Q: The site mixes exposed glutamates with hydrophobic side chains and open backbone, so a binder has to reconcile charge, packing and hydrogen bonding on one surface. The target is a bacterial phage tail assembly chaperone-like domain-containing protein, and the binder is an antibody Fv.

Target: MEHGFFHPSRGYWQTNSEPPQHILDGYPEGTVEVPLKPGANYEWDGLKWVQLPPPAPTEDEILSQRDALLKESDWTQLPDTPVDQSTWVTYRQELRDIPQQEGFPESVIWPTKPEQ

Starting design: VH: QVQLTESGPGLVAPSQSLSITCTVSGFSLTKYFIHWVRQPPGKGLEWLVVINPDGRAEYNSALKSRLSISKDNSKSQVFLKMNSLQTDDTAMYYCARGFKMAYWGQGTTLTVSS VL: DIELTQSPATLSVTPGDSVSLSCRASQSVLSMLHWYQQKSHESPRLLIKYASDLESGIPSRFSGSGSGTDFTLSINSVETEDFGMYFCQQIMDYPYTFGGGTKLEIK

Structure prediction before any mutation:
């Protein structure tokens, strides 16, 4: 990777070789060569890459975590399982209802796993 | 054909001020950062300052009070001004383009001597 | 400021030897580190960019490795034209400091 470029409207891109002059001339006005971006959590401020705070969780990330907890608790729904199934049904329903929470996805209240 | 060429007075007396010019060709100062780097005789490289396309600069803090950088995009020239020169400012002065610094000028020697 | 410490200060070798030059940063620079060669009376020449990427036109006997704080420039089978000074530079944060250099000289 040879060069990074930035434009306020297009964002950041890289080239594998130095662009020939006719390609550079085709870049929008205001395009600037910048250091290669250190990571996804950086923003260009005009002089340097500045590290951003960690991003808030996405809906997909929260739903993936919720789905793992549903899968982990599937055994409680089998016949002959020695657990209080009504308690686990309530827990699993609260997991399914996470997208309905007022704070979803940024501030999720995770239901407490029942005692076994 | 990317080229950078430094020019300056060569010899100056202590306590004086000077300006060194970097003249560029084959690219636009509206797209690239230009750095100044110096090298005292027989010693290593010292990064001094950079100017970005919109004219903002970052200076080596040890030298910031004595340096200023400016440019004229239409003349393809970058100017480094230095104040209060001392003998330990004697060095080869280079300009370089970009962040991987593949393109350097040949350098210009500044000698500060009474 | 981020300090770069290069070692050894001088490395004396015979052509054909393989060598490694060290650059250590005082704090992480991720992979934002370049290597330069400088021969007498010449401008620096970029060898390796972003720790490990070989610059176009540089012989494949040169390679770079490392990330964070510890970086290595390796020369496999040194040739007579390789003797000179070698500098590392970090571009993680201003000022974009250089190491003190390693002199590669004929034994």
């Amino acid at each position: 990777m040879e060069h990074g470029f930035f434009h306020p409207s297009r964002g950041y891109w890289q080239t594998n070789s130095e662009p020939p002059q006719h390609i550079l001339d085709g870049y929008p006005e205001g395009t600037v060569e910048v250091p290669l971006k250190p990571g996804a959590n950086y923003e260009w401020d005009g002089l340097k890459w500045v590290q951003l705070p960690p991003p808030a969780p996405t809906e997909d990330e929260i739903l993936s975590q919720r789905d793992a907890l549903l899968k982990e608790s599937d055994w409680t729904q089998l016949p002959d399982t020695p657990v209080d199934q009504s308690t686990w049904v309530t827990y699993r329903q609260e997991l399914r209802d996470i997208p309905q929470q007022e704070g979803f996805p940024e501030s999720v209240i995770w239901p407490t796993k029942p005692e076994q | 054909q990317v080229q950078l060429t430094e020019s300056g007075p060569g010899l100056v007396a202590p306590s004086q001020s000077l300006s060194i010019t970097c003249t560029v060709s084959g690219f636009s100062l509206t797209k690239y950062f230009i750095h100044w780097v110096r090298q005292p005789p027989g010693k290593g490289l010292e990064w001094l300052v950079v100017i970005n396309p919109d004219g903002r600069a970052e200076y080596n803090s040890a030298l910031k009070s004595r340096l200023s950088i400016s440019k004229d995009n239409s003349k393809s020239q970058v100017f480094l001004k230095m104040n209060s020169l001392q003998t330990d400012d004697t060095a080869m002065y280079y300009c370089a383009r970009g962040f991987k610094m593949a393109y350097w000028g040949q350098g210009t020697t500044l000698t500060v001597s009474s | 400021d981020i300090e770069l410490t290069q070692s050894p200060a001088t490395l004396s070798v015979t052509p054909g030897d393989s060598v490694s030059l060290s650059c250590r940063a005082s704090q992480s620079v991720l992979s934002m580190l370049h290597w330069y060669q400088q021969k007498s009376h010449e401008s620096p020449r970029l060898l390796i960019k972003y720790a490990s990427d070989l610059e176009s036109g540089i012989p494949s006997r040169f390679s770079g490795s490392g990330s964070g704080t510890d970086f290595t420039l390796s020369i496999n089978s040194v040739e007579t034209e390789d003797f000179g000074m070698y500098f590392c530079q970090q571009i993680m944060d201003y000022p974009y400091t250089f190491g003190g250099g390693t002199k590669l000289e004929i034994k």

What kind of evidence is there?

A: Every structure and effect here comes from computational prediction, with no binding measured. Numbering runs sequentially along each chain, without an antibody scheme. Residues labelled heavy-chain or light-chain are the binder's; all others are the target's.

Q: Heavy-chain F99, in CDR-H3, packs on E33, V34 and P35, and light-chain framework K49 forms a salt bridge with E2. With F99W and K49Y, is binding tightened or loosened?

A: Tightened, the prediction says, and both replacements carry forward. Heavy-chain W99 keeps that packing and adds a backbone hydrogen bond with E33, light-chain Y49 hydrogen-bonds to E2, and heavy-chain Y103 loses its hold on E18. Broader aromatic surfaces may outweigh the lost salt bridge, though neither replacement can be credited alone.

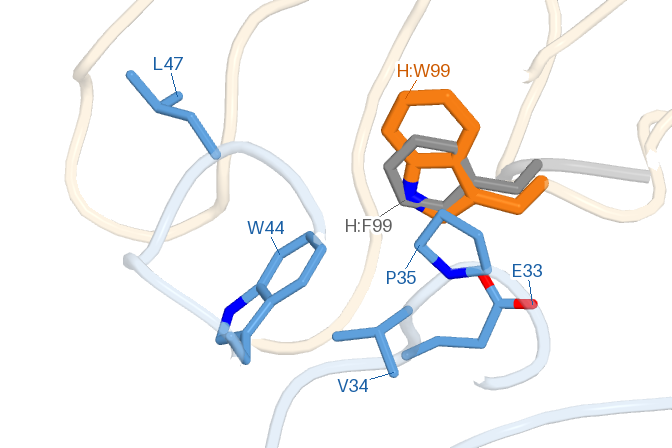
Heavy-chain F99W near E33, V34 and P35, with the old side chain gray, the new one orange and target residues blue. Dashes in these pictures mark polar contacts in a single prediction; some don't hold up in repeat predictions, and the text doesn't count them.

Q: In CDR-H1, heavy-chain F27 has no steady target contact, while heavy-chain K31 touches L24 and pairs backbones with E33. Would F27S with K31S make a stronger or weaker binder?

A: Much weaker than the running best, as predicted. Heavy-chain S31 keeps the pairing and hydrogen-bonds to the T31 backbone, but leaves L24. Removing the phenylalanine may also unsettle the loop.

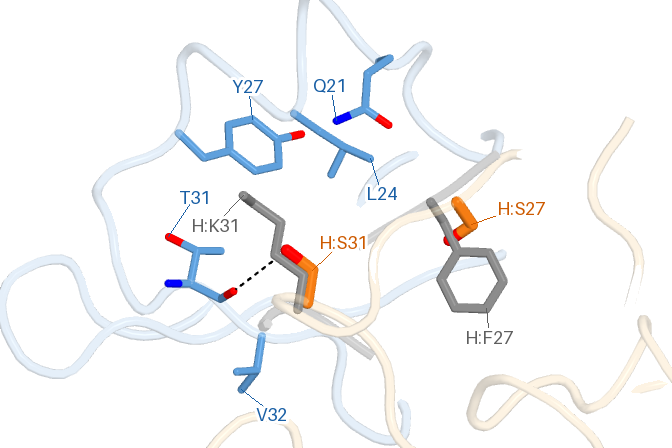
Heavy-chain K31S and F27S, with L24, Y27 and T31.

Q: Heavy-chain F33 rests on V32, W44 and L47, and light-chain Y94, in CDR-L3, on K48. Do F33Y and Y94W together favour binding or disfavour it?

A: They strongly disfavour it in the model. Heavy-chain Y33 hydrogen-bonds to W44 and the G46 backbone but leaves L47, which light-chain W94 now touches. A hydroxyl may suit this hydrophobic patch poorly, or the tryptophan may be too bulky.

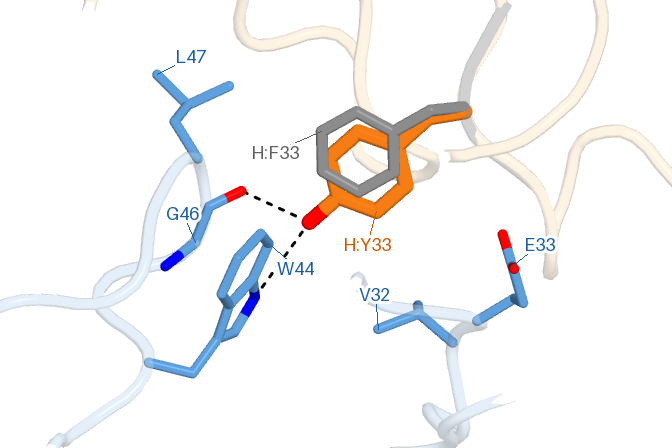
Heavy-chain F33Y among V32, W44, G46 and L47.

Q: Heavy-chain K31 still touches L24 and E33, and light-chain D53, in CDR-L2, grazes M1. Are K31R and D53H likely to harm binding?

A: No, they are predicted to help, and both join the running best. Heavy-chain R31 keeps the E33 pairing and hydrogen-bonds to the backbone of L24, Y27, P28 and T31. Light-chain H53 still only grazes M1, while light-chain M92 gains Y42. Arginine's multiple donors plausibly suit that loop's carbonyls, though removing an acid near an acidic target could contribute.

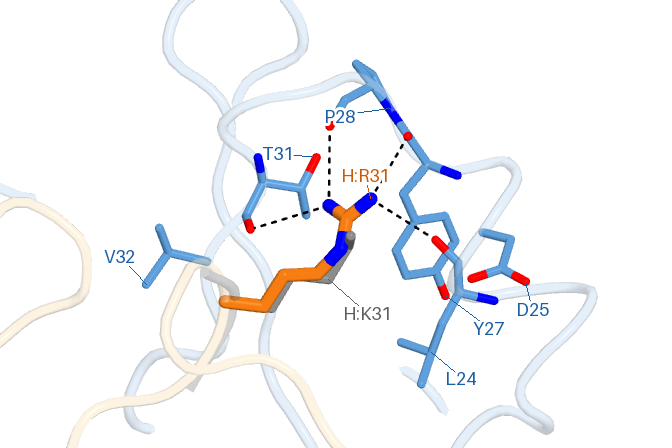
Heavy-chain K31R beside L24, Y27, P28 and T31.

Q: Heavy-chain Y32 lies against E33. Would Y32N tighten or loosen the grip?

A: Loosen it sharply, by prediction. No reliable binding arrangement emerges, so new contacts cannot be read. Asparagine probably cannot replace the ring's broad surface.

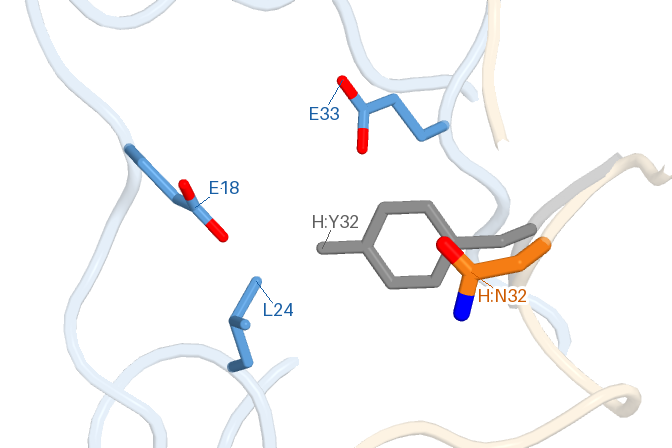
Heavy-chain Y32N with E18, L24 and E33.

Q: What is the expected effect of heavy-chain Y32S, which puts serine in place of that same ring against E33?

A: It is expected to diminish binding greatly, and the placement is again uncertain. Two small polar replacements faring alike suggest that this position needs bulk.

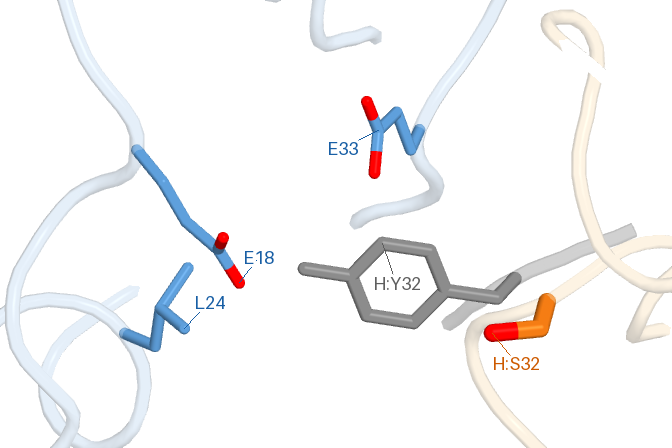
Heavy-chain Y32S with E18, L24 and E33.

Q: With heavy-chain F33L, replacing the ring on V32, W44 and L47, is binding tightened or loosened?

A: Greatly loosened, by the look of the model. Leucine makes no lasting target contact, and heavy-chain N52 loses G46 and L47. Hydrophobicity alone seems insufficient; the patch apparently needs phenylalanine's reach and flat shape.

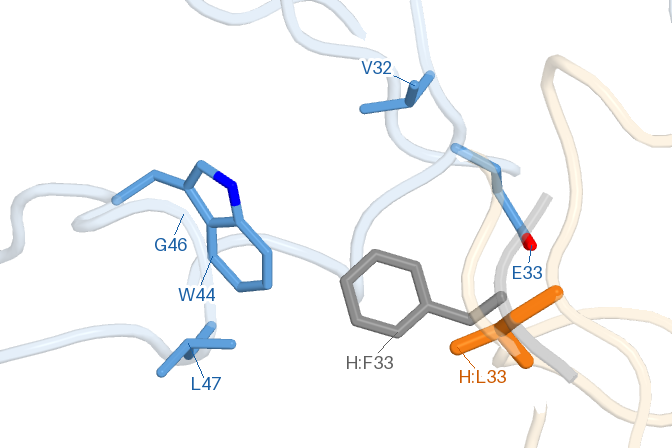
Heavy-chain F33L with V32, W44 and L47.

Q: Heavy-chain R97, in CDR-H3, forms a salt bridge with E18. Would R97E give a stronger or weaker binder?

A: A far weaker one is predicted, with no dependable docking. Reversing the charge presumably turns attraction to E18 into repulsion.

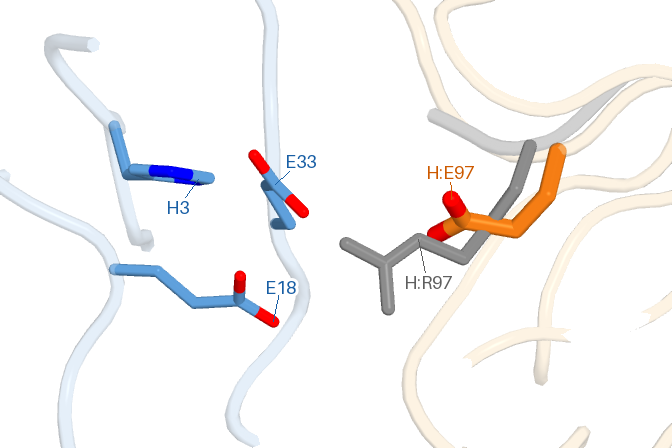
Heavy-chain R97E with H3, E18 and E33.

Q: Heavy-chain R56, in CDR-H2, touches G46 and L47, and light-chain L30, in CDR-L1, touches P38 and Y42. Do R56M and L30I favour binding or disfavour it?

A: The prediction disfavours them heavily. Heavy-chain M56 keeps only L47, and light-chain I30 only Y42. Losing a positive charge near an acidic surface may matter, but these small contact changes hardly explain so large a drop.

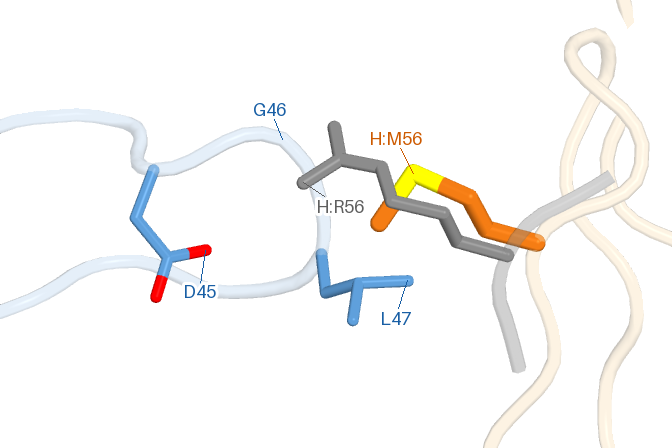
Heavy-chain R56M beside D45, G46 and L47.

Q: Heavy-chain Y103 now just brushes E18, and light-chain Y94 rests on K48. Are Y103E and Y94S likely to be harmful?

A: Yes, very harmful in the prediction. Heavy-chain E103 puts a like charge near E18, light-chain S94 leaves the target, and light-chain D93 loses its salt bridge with K48. Repulsion, lost packing or both could be responsible.

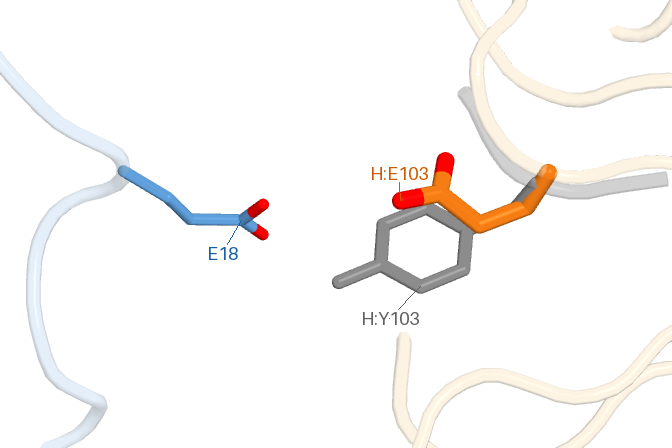
Heavy-chain Y103E near E18.

Q: Would heavy-chain Y103F, at that same faint contact with E18, tighten or loosen the grip?

A: Neither, by prediction, so the running best keeps tyrosine. Phenylalanine brushes E18 just as lightly, suggesting that the hydroxyl adds little.

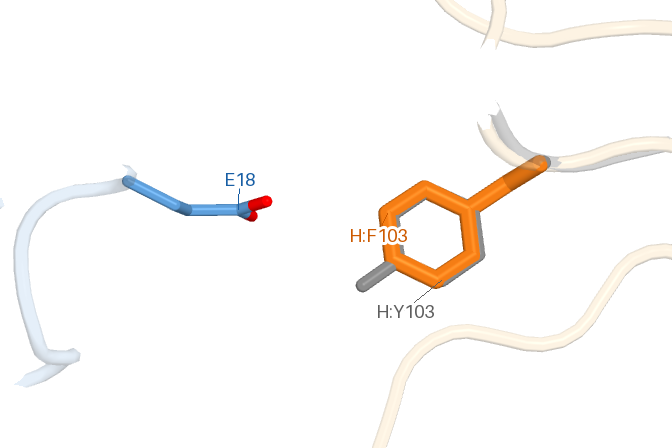
Heavy-chain Y103F near E18.

Q: Light-chain Y50, in CDR-L2, packs on L36 and hydrogen-bonds to its backbone. What is the expected effect of Y50S?

A: Binding is expected to diminish greatly. Serine scarcely reaches L36, and heavy-chain K100 loses H3 and its salt bridge with E2. The tyrosine ring probably both covers the leucine and holds the hydroxyl within bonding distance.

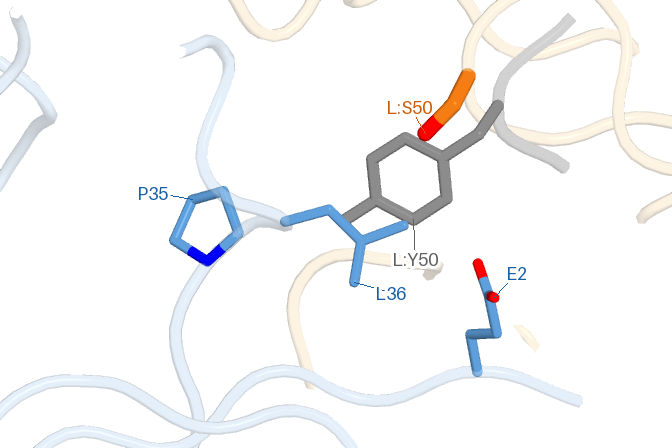
Light-chain Y50S with E2, P35 and L36.

Q: Heavy-chain F33 covers V32, W44 and L47, and heavy-chain R56 touches G46 and L47. With F33R and R56K, is binding tightened or loosened?

A: Severely loosened, as modelled, and the complex has no trustworthy arrangement. Burying a charge in the hydrophobic patch is a likely cause, although the lysine's share is unknown.

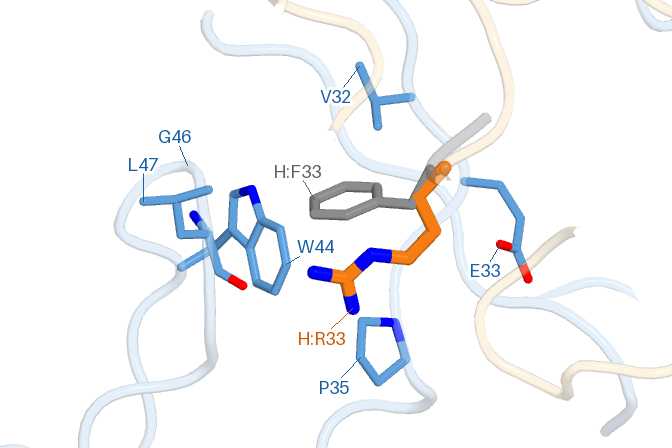
Heavy-chain F33R, laid onto the earlier design's pose, with V32, W44 and L47.

Q: Heavy-chain P53, in CDR-H2, rests on V32. Would P53Q make a stronger or weaker binder?

A: Stronger, as predicted, and this candidate becomes the running best. Glutamine still rests on V32, while heavy-chain Y32 gains L24 and heavy-chain R56 leaves G46. Releasing proline's backbone constraint may let the loops settle better, but the contacts offer no clear explanation.

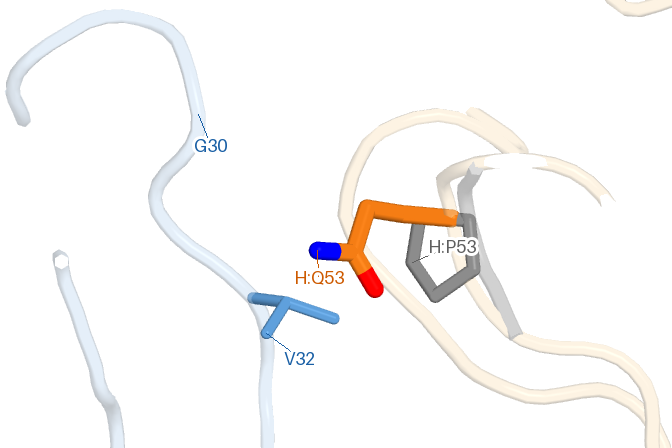
Heavy-chain P53Q beside G30 and V32.

Q: Heavy-chain E58 touches L47, while heavy-chain K100, in CDR-H3, packs on E2 and H3 and forms a salt bridge with E2. Do E58G and K100T favour binding or disfavour it?

A: They disfavour it strongly in the model. Heavy-chain G58 hardly meets L47, and heavy-chain T100 touches only M1. Leaving E2 without its positive partner seems costly, though glycine's lost packing may share the blame.

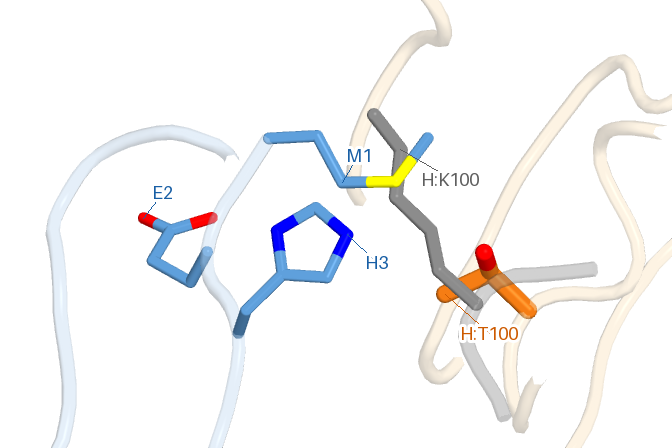
Heavy-chain K100T with M1, E2 and H3.

Q: Heavy-chain F27 makes no lasting target contact, and heavy-chain N52, in CDR-H2, hydrogen-bonds to the G46 backbone and packs on L47. Are F27W and N52Q likely to be harmful?

A: Yes, the predicted harm is large, and no convincing placement emerges. Glutamine may overshoot the hydrogen bond, or tryptophan may crowd CDR-H1.

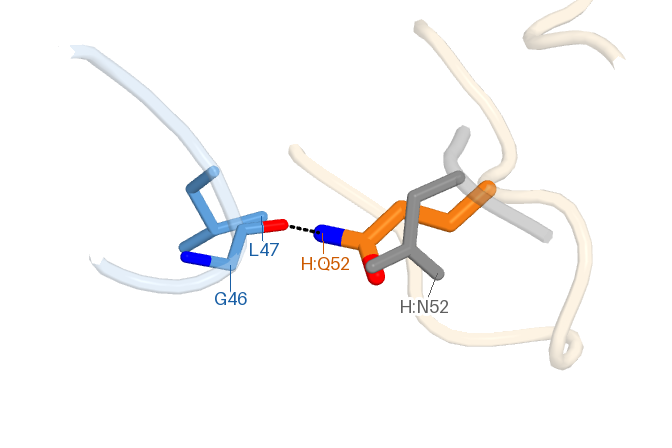
Heavy-chain N52Q beside G46 and L47.

Q: Which design comes out best overall?

A: The one carrying heavy-chain K31R, P53Q and F99W with light-chain K49Y and D53H. It is predicted to bind far better than the start, and its interface is modelled with confidence.

Final design: VH: QVQLTESGPGLVAPSQSLSITCTVSGFSLTRYFIHWVRQPPGKGLEWLVVINQDGRAEYNSALKSRLSISKDNSKSQVFLKMNSLQTDDTAMYYCARGWKMAYWGQGTTLTVSS VL: DIELTQSPATLSVTPGDSVSLSCRASQSVLSMLHWYQQKSHESPRLLIYYASHLESGIPSRFSGSGSGTDFTLSINSVETEDFGMYFCQQIMDYPYTFGGGTKLEIK

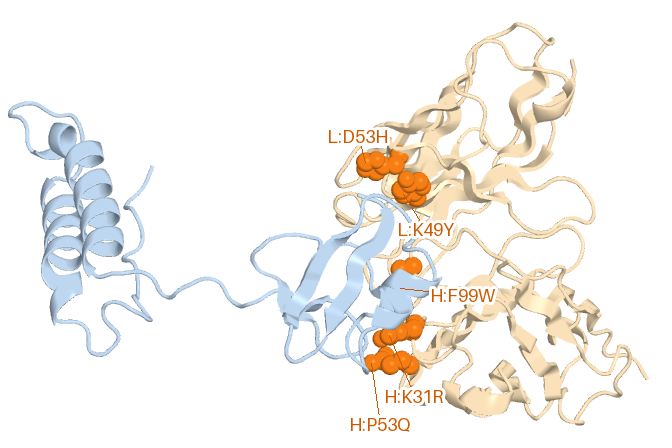
The whole final complex, with the target pale blue, the binder pale orange and side chains that differ from the start as orange spheres.

Q: What does this target want from a binder?

A: The predictions favour aromatic packing flanked by positive charges. The clearest cases, from single replacements, are heavy-chain F33 on V32, W44 and L47, heavy-chain Y32 against E33, light-chain Y50 on L36, and heavy-chain R97 opposite E18. They also prefer glutamine to proline at heavy-chain 53, beside V32, and accept tyrosine or phenylalanine at heavy-chain 103.

With less certainty, because the replacements come in pairs, they favour heavy-chain R31 donating hydrogen bonds to the backbone from L24 to T31, heavy-chain W99 along E33 to P35, heavy-chain K100 and light-chain Y49 at E2, heavy-chain N52 at G46, and light-chain Y94 on K48.

They argue against shrinking the contacting rings, placing acids near E18, or putting polar groups in the hydrophobic patch. Extra hydrogen bonds alone do not guarantee better predicted binding.